Client: How does a nanobody grip a site that mixes greasy helix and strand surfaces with loops offering exposed backbone and acidic side chains? My target is a bacterial DUF1737 domain-containing protein.

Target sequence: MSTRVSFATIQTTLPGGDEDHYRLSQKVAERDQQLHDYGRHGYRLANTVTVAGTEFVTVIDTLTKEDD

Starting nanobody: QVQLVESGGGLVQAGDSLRLACAASGITDSMIFMGWFRQAPGKEREYIARILPKNGVTYYADSVKGRYTISRDNAKNTAYLQMNSLKPEDTANYYCAALVLTYSGGSSSLKFYWGQGTQVTVSS

Predicted starting complex, target first:
């Protein structure tokens, strides 16, 4: 008798420079949709980290799902 | 809840300087970007500058590069926009914006927050 756990990762790249704001908004919306889709499949957000670089900020989400 | 309040706008002469401030409140976790946009009458809102609070890296639109400087006081959650060598074409309503990672109900979201704006008028 054991609980199985599945993991998923979402990586979202946010441009640091954004002349028209549009690409940044698109990336935000993409992440929201991915989180929603994983949530529909029983995943929960376990952790989010951000990695700030000179050209991009990377948002890394770790999700878990308990199987069985 | 996140709130952004701009201050420091006013009427100045061409060639003058102004310093705008944007105070952020209600934020308890991570702010990804803080930045400034402006909107002149009859024009679309224009990106100006952005700062990453985490590492202090800054980005500027070409239209203001060399004349404007964005900075941040992390202790006060306040971003500043130093505007030098102002021109009549810099006349606009200036808005503070932030992209904030928020957590609720076992999930999170990235959301944009906007201030009410502060008017900058540059006369020749």
């Amino acid at each position: 008798m054991s609980t199985r756990v599945s993991f998923a990762t979402i990586q979202t790249t946010l441009p640091g420079g954004d002349e028209d704001h549009y690409r940044l908004s698109q990336k935000v919306a993409e992440r929201d949709q991915q989180l929603h889709d994983y949530g529909r499949h029983g995943y929960r957000l376990a952790n989010t980290v951000t990695v700030a670089g000179t050209e991009f900020v990377t948002v890394i989400d770790t999700l878990t799902k308990e199987d069985d | 809840q996140v709130q952004l309040v701009e201050s420091g706008g006013g009427l100045v002469q061409a060639g003058d300087s102004l310093r705008l401030a944007c105070a952020a409140s209600g934020i308890t976790d991570s702010m990804i970007f803080m930045g400034w946009f402006r909107q002149a009458p009859g024009k679309e809102r224009e990106y100006i500058a952005r700062i990453l609070p985490k590492n202090g890296v800054t980005y500027y639109a070409d239209s203001v590069k060399g004349r404007y400087t964005i900075s941040r006081d992390n202790a006060k959650n306040t971003a500043y926009l130093q505007m030098n060598s102002l021109k009549p074409e810099d006349t606009a309503n200036y808005y503070c914006a932030a992209l904030v990672l928020t957590y609720s109900g076992g999930s999170s979201s990235l959301k944009f927050y906007w201030g009410q704006g502060t008017q900058v008028t540059v006369s020749s």

Consultant: It has to cover the nonpolar surface while finding partners for any polar groups it buries. In the starting model, the binder's CDR1 and CDR2 meet the target's glycine-containing loops and the strands around Thr50 and Val57, while CDR3 reaches across the helix carrying Leu24, Val28 and Arg31. Numbering runs sequentially along each chain, without an antibody scheme. All the structures and outcomes here are computed predictions, not measurements. Each step is compared with the incumbent, the best design up to that point.

Client: What does F33W do in the binder's CDR1?

Consultant: It ranks lower. Phe33 nestles against the target's Gly16, Leu24 and Val57, whereas the tryptophan variant has no dependable predicted placement. The larger indole may not fit between loop, helix and strand.

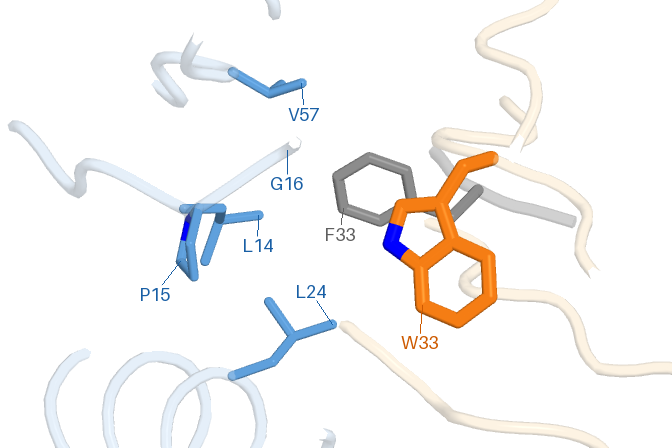
F33W beside target Leu14, Pro15, Gly16, Leu24 and Val57, with the old side chain gray, the new one orange and the target's residues blue. Here and below, any dashes link polar atoms that lie close in one sampled model; the text follows the consensus of the predictions, so the two can differ.

Client: And K111G, in CDR3?

Consultant: The design ranks lower. Neither lysine nor glycine holds a lasting contact with the target, and the binder's Trp114 even gains one with target His21. The contacts don't explain the drop, though glycine might loosen the loop.

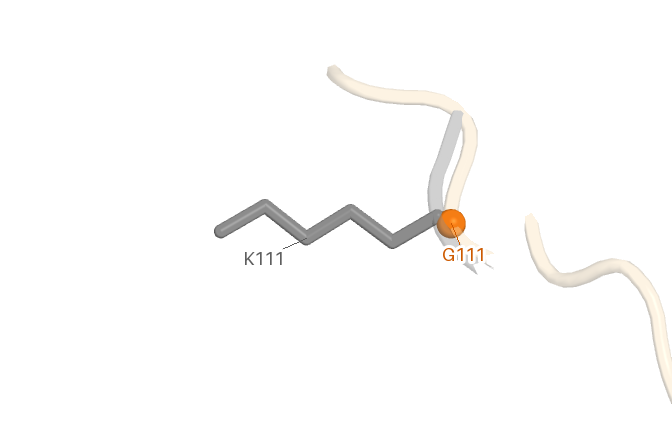
K111G, with no target residue near enough to draw.

Client: How does Y59W fare in CDR2?

Consultant: Lower than the incumbent. Tyr59 lies against target Gly16, Gly17 and Thr54 and hydrogen-bonds to the backbone of Gly53 and Thr54. Tryptophan keeps only Gly17. The binder's Arg50 settles against Gly16, but its Tyr47 leaves target Asp18. The fused ring seems a poorer match for the space between these loops.

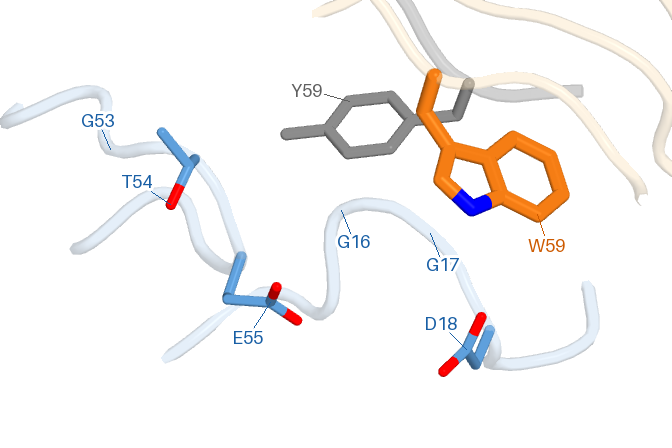
Y59W among target Gly16, Gly17, Asp18, Gly53, Thr54 and Glu55.

Client: What about F33Y/Y59H/G106L?

Consultant: That combination ranks lower. Tyr33 keeps target Val57, exchanges Gly16 and Leu24 for Leu14, and hydrogen-bonds to the Pro15 backbone. In CDR3, Leu106 meets target Arg44 and pairs backbones with Leu45, while the binder's Tyr103 bonds to the Thr48 backbone. His59, however, retains only Gly17. That loss may outweigh the gains, but the edits can't be judged separately here.

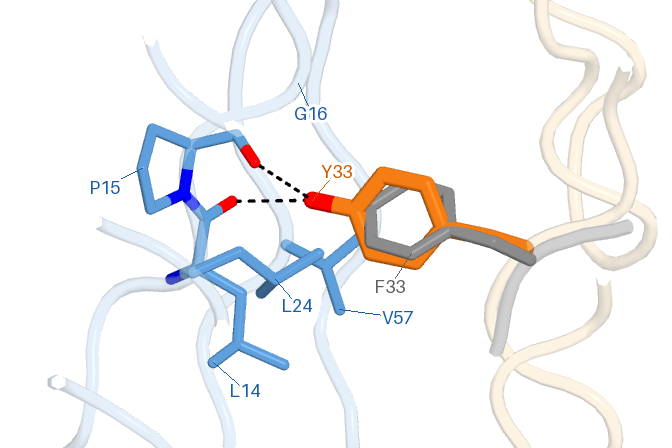
F33Y with target Leu14, Pro15, Gly16, Leu24 and Val57.

Client: Suppose the step is F33E/Y103S/S109R.

Consultant: Then it ranks far lower, and the model cannot settle on a complex. Glutamate puts a charge in Phe33's largely nonpolar niche, and serine removes the ring that Tyr103 rests against target Leu45 and Thr48. Either could be costly. The binder's Ser109 only grazes target Arg31, and its share is unclear.

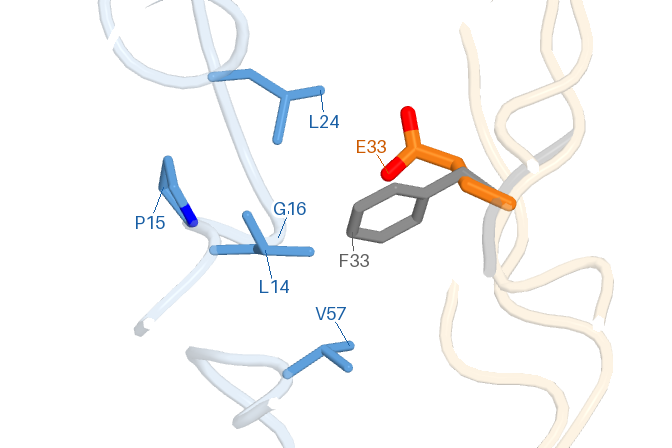
F33E laid onto the earlier design's pose, near target Leu14, Pro15, Gly16, Leu24 and Val57.

Client: Where does K54R land?

Consultant: Far lower, although it keeps the charge. The binder's Lys54, in CDR2, hydrogen-bonds to both the side chain and backbone of target Thr50 and leans on Ala52. With arginine, no reliable arrangement emerges. Its broad, flat guanidinium may be unable to reproduce the geometry of lysine's compact amine.

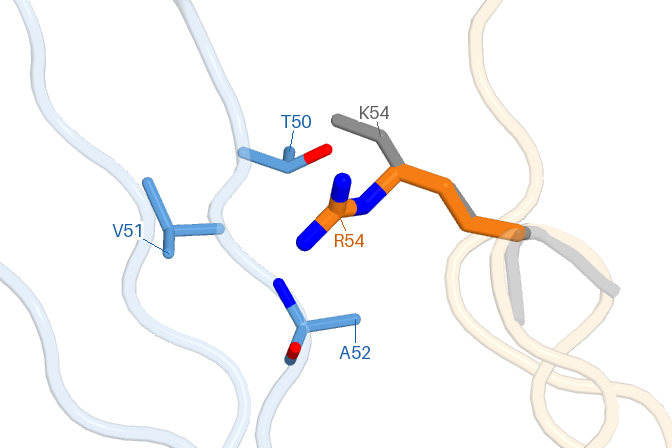
K54R overlaid on the earlier pose, next to target Thr50, Val51 and Ala52.

Client: How about I32W/N55M/Y59Q?

Consultant: This step ranks far lower, with the docking left uncertain. In the incumbent, Ile32 touches target Thr50 and Val57, Asn55 hydrogen-bonds to the Ala52 backbone, and Tyr59 spans the loops. The edits add bulk at the first position, remove the amide at the second and take the ring from the third. Any of these could be responsible.

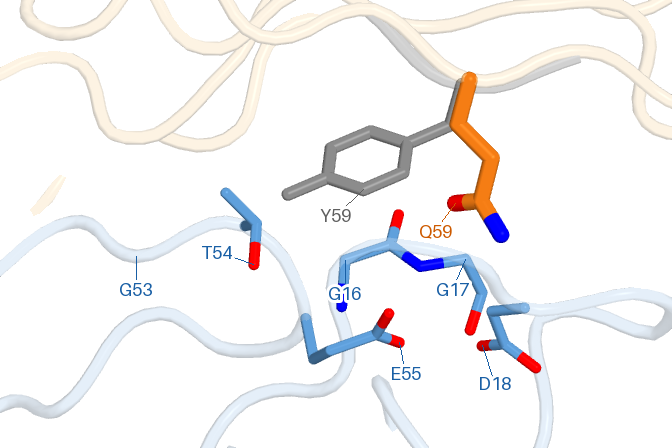
Y59Q placed on the earlier pose, with target Gly16, Gly17, Asp18, Gly53, Thr54 and Glu55.

Client: What happens with L52P in CDR2?

Consultant: The ranking falls far lower. The binder's Leu52 rests against target Val57, and the proline variant finds no convincing fit. Proline has less reach and restricts the backbone, so it may both give up that contact and distort the loop.

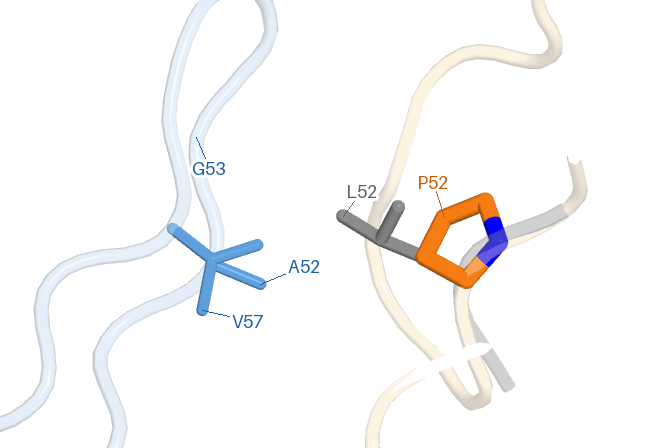
L52P superimposed on the earlier pose, near target Ala52, Gly53 and Val57.

Client: And L110R in CDR3?

Consultant: It too ranks far lower. Leu110 sits against Val28 and Arg31 on the target helix, and the replacement yields no trustworthy complex. Arginine would bring a positive charge onto a greasy patch beside another arginine, a plausible mismatch in both size and chemistry.

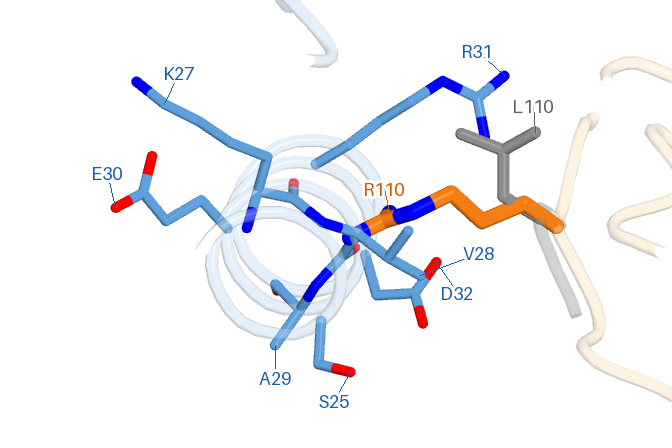
L110R on the earlier pose, along the target helix around Lys27, Val28, Arg31 and Asp32.

Client: What does Y59V give?

Consultant: A design that ranks lower. Valine still touches target Gly16 and Gly17 but loses tyrosine's contacts with Gly53 and Thr54. Elsewhere the binder's Arg50 takes over from Phe33 against Gly16, and its Trp114 meets target His21. A short branched side chain appears unable to span both loops.

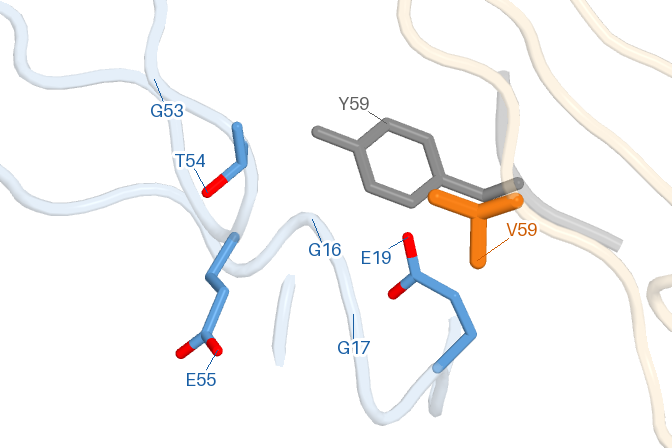
Y59V with target Gly16, Gly17, Glu19, Gly53, Thr54 and Glu55.

Client: How does L110W compare?

Consultant: It ranks far lower. Leucine's fit against target Val28 and Arg31 gives way to an uncertain placement. Tryptophan is uncharged, so taken with the arginine result, this suggests the spot has little room for a large side chain.

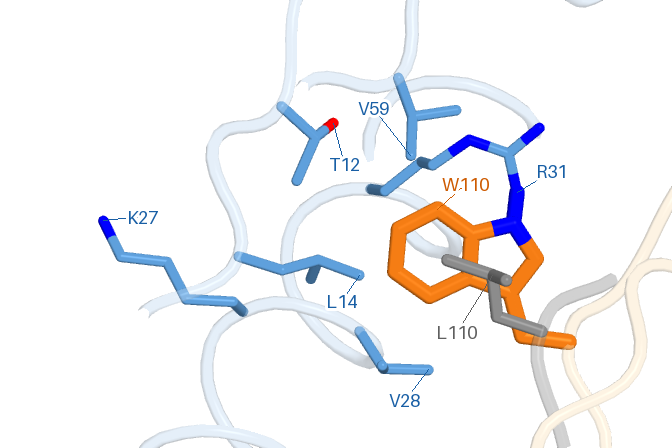
L110W near target Leu14, Lys27, Val28, Arg31 and Val59.

Client: What about R50Q, at the start of CDR2?

Consultant: Far lower is where it ranks. The binder's Arg50 hydrogen-bonds to the backbone of target Gly16, and with glutamine the predicted complex becomes unreliable. Glutamine can donate hydrogen bonds, but it is shorter and lacks the positive charge that may suit a loop carrying Asp18 and Glu19.

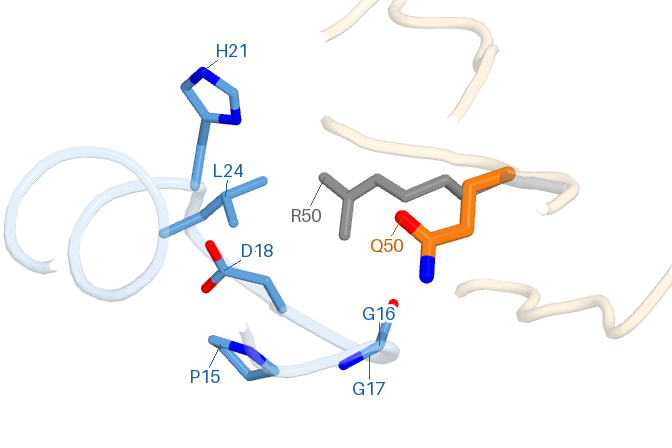
R50Q set on the earlier pose, near target Pro15, Gly16, Gly17, Asp18 and His21.

Client: What comes of F33Y/L52M/V57S?

Consultant: It ranks higher and becomes the incumbent. Tyr33 keeps phenylalanine's contacts, adds target Pro15, and hydrogen-bonds to the backbone of Leu14, Gly16 and Val57. Met52 extends beyond target Val57 to Gly53, Glu55 and Phe56. The binder's own Val57, in CDR2, only brushed the target; as serine it sits against Thr54 and bonds to its backbone.

There are costs: the binder's Ile32 leaves target Thr50, and its Tyr59 gains Asp18 but loses Gly16 and the bond to Thr54. Hydroxyls that satisfy exposed backbone and a flexible methionine that follows the surface all make chemical sense, but no one edit can take the credit. F33Y was also part of a combination that ranked lower.

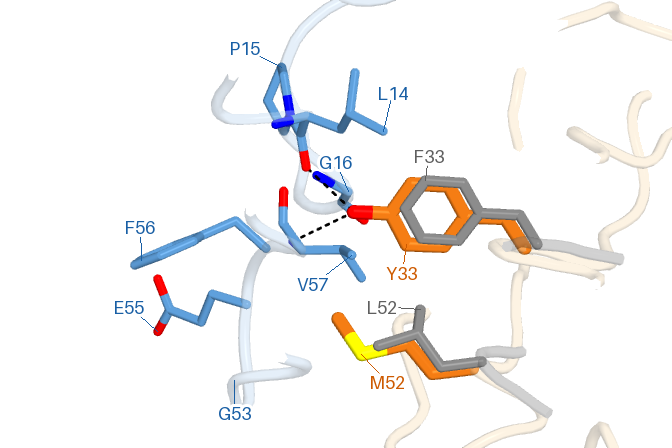
F33Y and L52M with target Leu14, Pro15, Gly16, Gly53, Glu55, Phe56 and Val57.

Client: On that design, what does S109R do?

Consultant: It ranks about level, so the incumbent stays. Arginine skims target Arg31 just as serine does, while the binder's Ser108 gains a hydrogen bond to target Thr48. Position 109 seems peripheral enough to tolerate the charge.

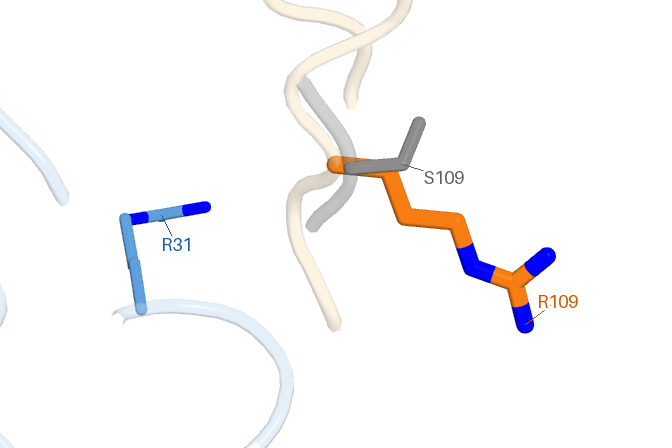
S109R beside target Arg31.

Client: And S109R/L110I/K111G?

Consultant: Together they rank lower. Ile110 keeps leucine's contacts, now target Leu14, Val28 and Arg31, and adds Val59. Arg109 remains marginal and Gly111 has no stable partner. The binder's Tyr47 and Tyr103 gain contacts, while its Met52 loses target Gly53 and its Leu99 loses Val28. K111G is a suspect because it ranked lower alone, but isoleucine's effect isn't isolated.

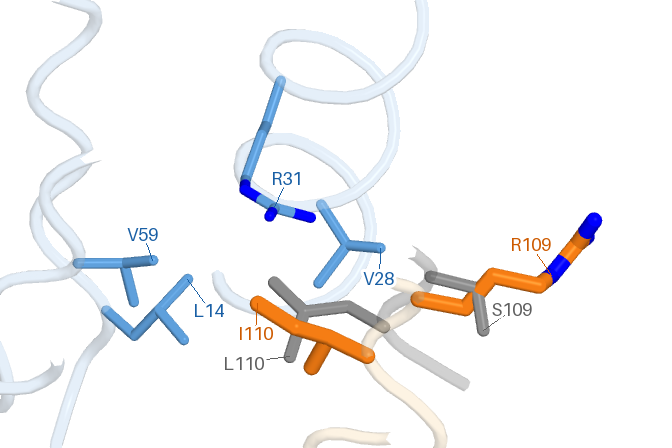
L110I and S109R with target Leu14, Val28, Arg31 and Val59.

Client: How does I32P do in CDR1?

Consultant: It ranks far lower. The binder's Ile32 rests against target Val57, and with proline there is no well-defined docking. Proline may shorten that nonpolar contact or bend the backbone that positions the neighbouring Tyr33.

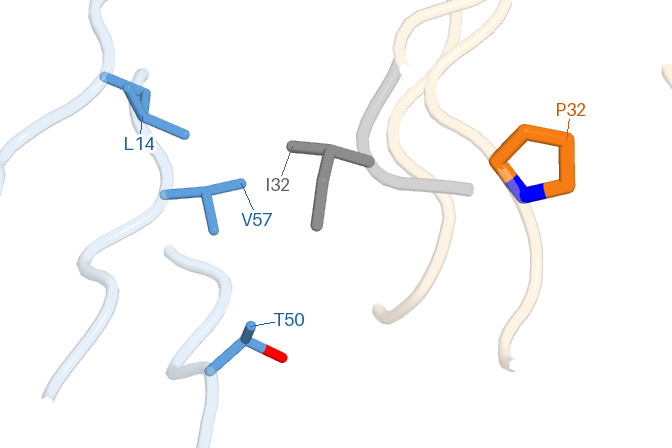
I32P laid over the earlier pose, near target Leu14, Thr50 and Val57.

Client: What about M52V/N55Y/Y59L, all in CDR2?

Consultant: The variant ranks far lower and has no credible placement. Valine lacks Met52's reach toward target Gly53, Glu55 and Phe56. Tyrosine replaces the small Asn55, now bonded to the target's Gly53 backbone, and leucine removes the ring lying against Gly17 and Asp18. The blame can't be divided among them.

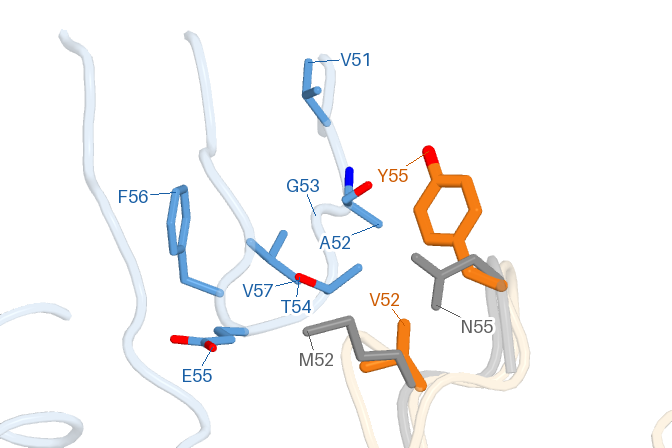
M52V and N55Y on the earlier pose, beside the target stretch from Val51 to Val57.

Client: What does M34Q do in CDR1?

Consultant: It ranks higher, and the incumbent now carries it. Neither methionine nor glutamine keeps a contact with the target, so the interface offers no explanation. This position usually points into a nanobody's core, and an indirect effect on CDR1's shape is possible but only a guess.

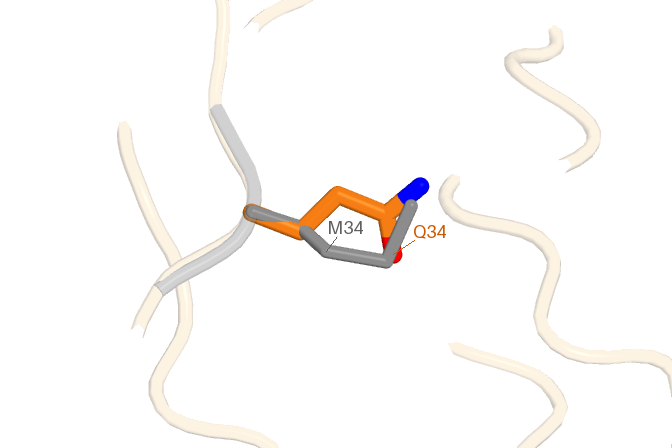
M34Q, with no target residue within drawing distance.

Client: And Y59F?

Consultant: That ranks higher and is carried forward. In the incumbent, Tyr59 touches target Gly17 and hydrogen-bonds to its backbone. Phenylalanine gives up the bond but lies against Gly16, Gly17 and Glu55. The binder's Arg50 gains a hydrogen bond to target His21, and its Asp62 gains a backbone-mediated one with Glu19. Its Met52 trades target Glu55 for Ala52, Tyr33 stops packing against Val57, and Tyr47 loses a bond to the Gly16 backbone.

Since tryptophan and valine each ranked lower on the starting design, I infer that a six-membered ring fits best, with the hydroxyl dispensable in this remodelled interface.

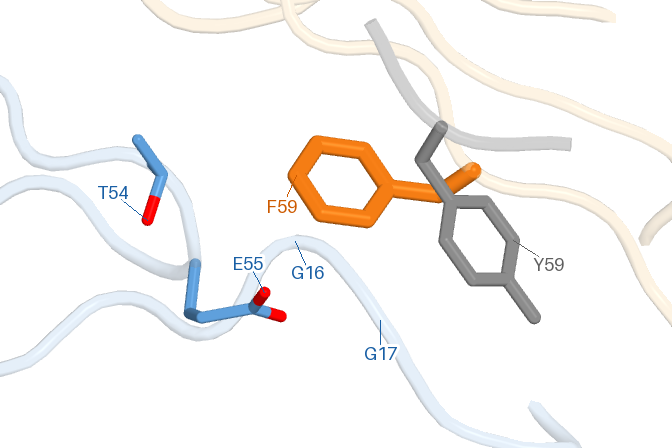
Y59F with target Gly16, Gly17, Thr54 and Glu55.

Client: Which design is the best overall?

Consultant: The one carrying F33Y/M34Q/L52M/V57S/Y59F. It ranks far higher than the start, and its interface is predicted with confidence.

Final nanobody: QVQLVESGGGLVQAGDSLRLACAASGITDSMIYQGWFRQAPGKEREYIARIMPKNGSTFYADSVKGRYTISRDNAKNTAYLQMNSLKPEDTANYYCAALVLTYSGGSSSLKFYWGQGTQVTVSS

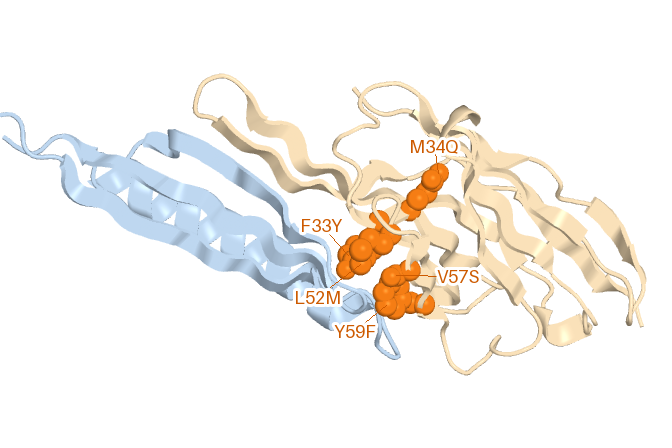
The whole final complex, target pale blue and binder pale orange, with the side chains changed by F33Y/M34Q/L52M/V57S/Y59F as orange spheres.

Client: So what does this target want from a binder?

Consultant: The predictions favor moderately sized rings and hydrogen-bond donors around the target's loops. The binder's Tyr33 sits among target Leu14, Pro15, Gly16 and Leu24 while bonding to nearby backbone. Its Phe59 covers Gly16 and Gly17, and its Arg50 reaches Gly16 and His21. Along the target stretch from Ala52 to Val57, the favored design uses nonpolar Ile32, flexible Met52, Lys54, and small polar Asn55 and Ser57, though Met52 and Ser57 arrive only as a package with Tyr33.

On the target helix, the models favor a hydrophobic cover from the binder's Leu99, Leu110 and Phe112, with Phe37 against target His21 and Ser108 bonding to Arg31. The binder's Leu101 and Tyr103 cover the strand around target Thr48. Of these, only position 110 is edited on its own. Gln34 and Lys111 are also favored, for reasons the contacts don't reveal.

In the binder, the predictions argue against tryptophan at 33, 59 or 110, proline at 32 or 52, valine at 59, arginine at 54 or 110, glutamine at 50 and glycine at 111.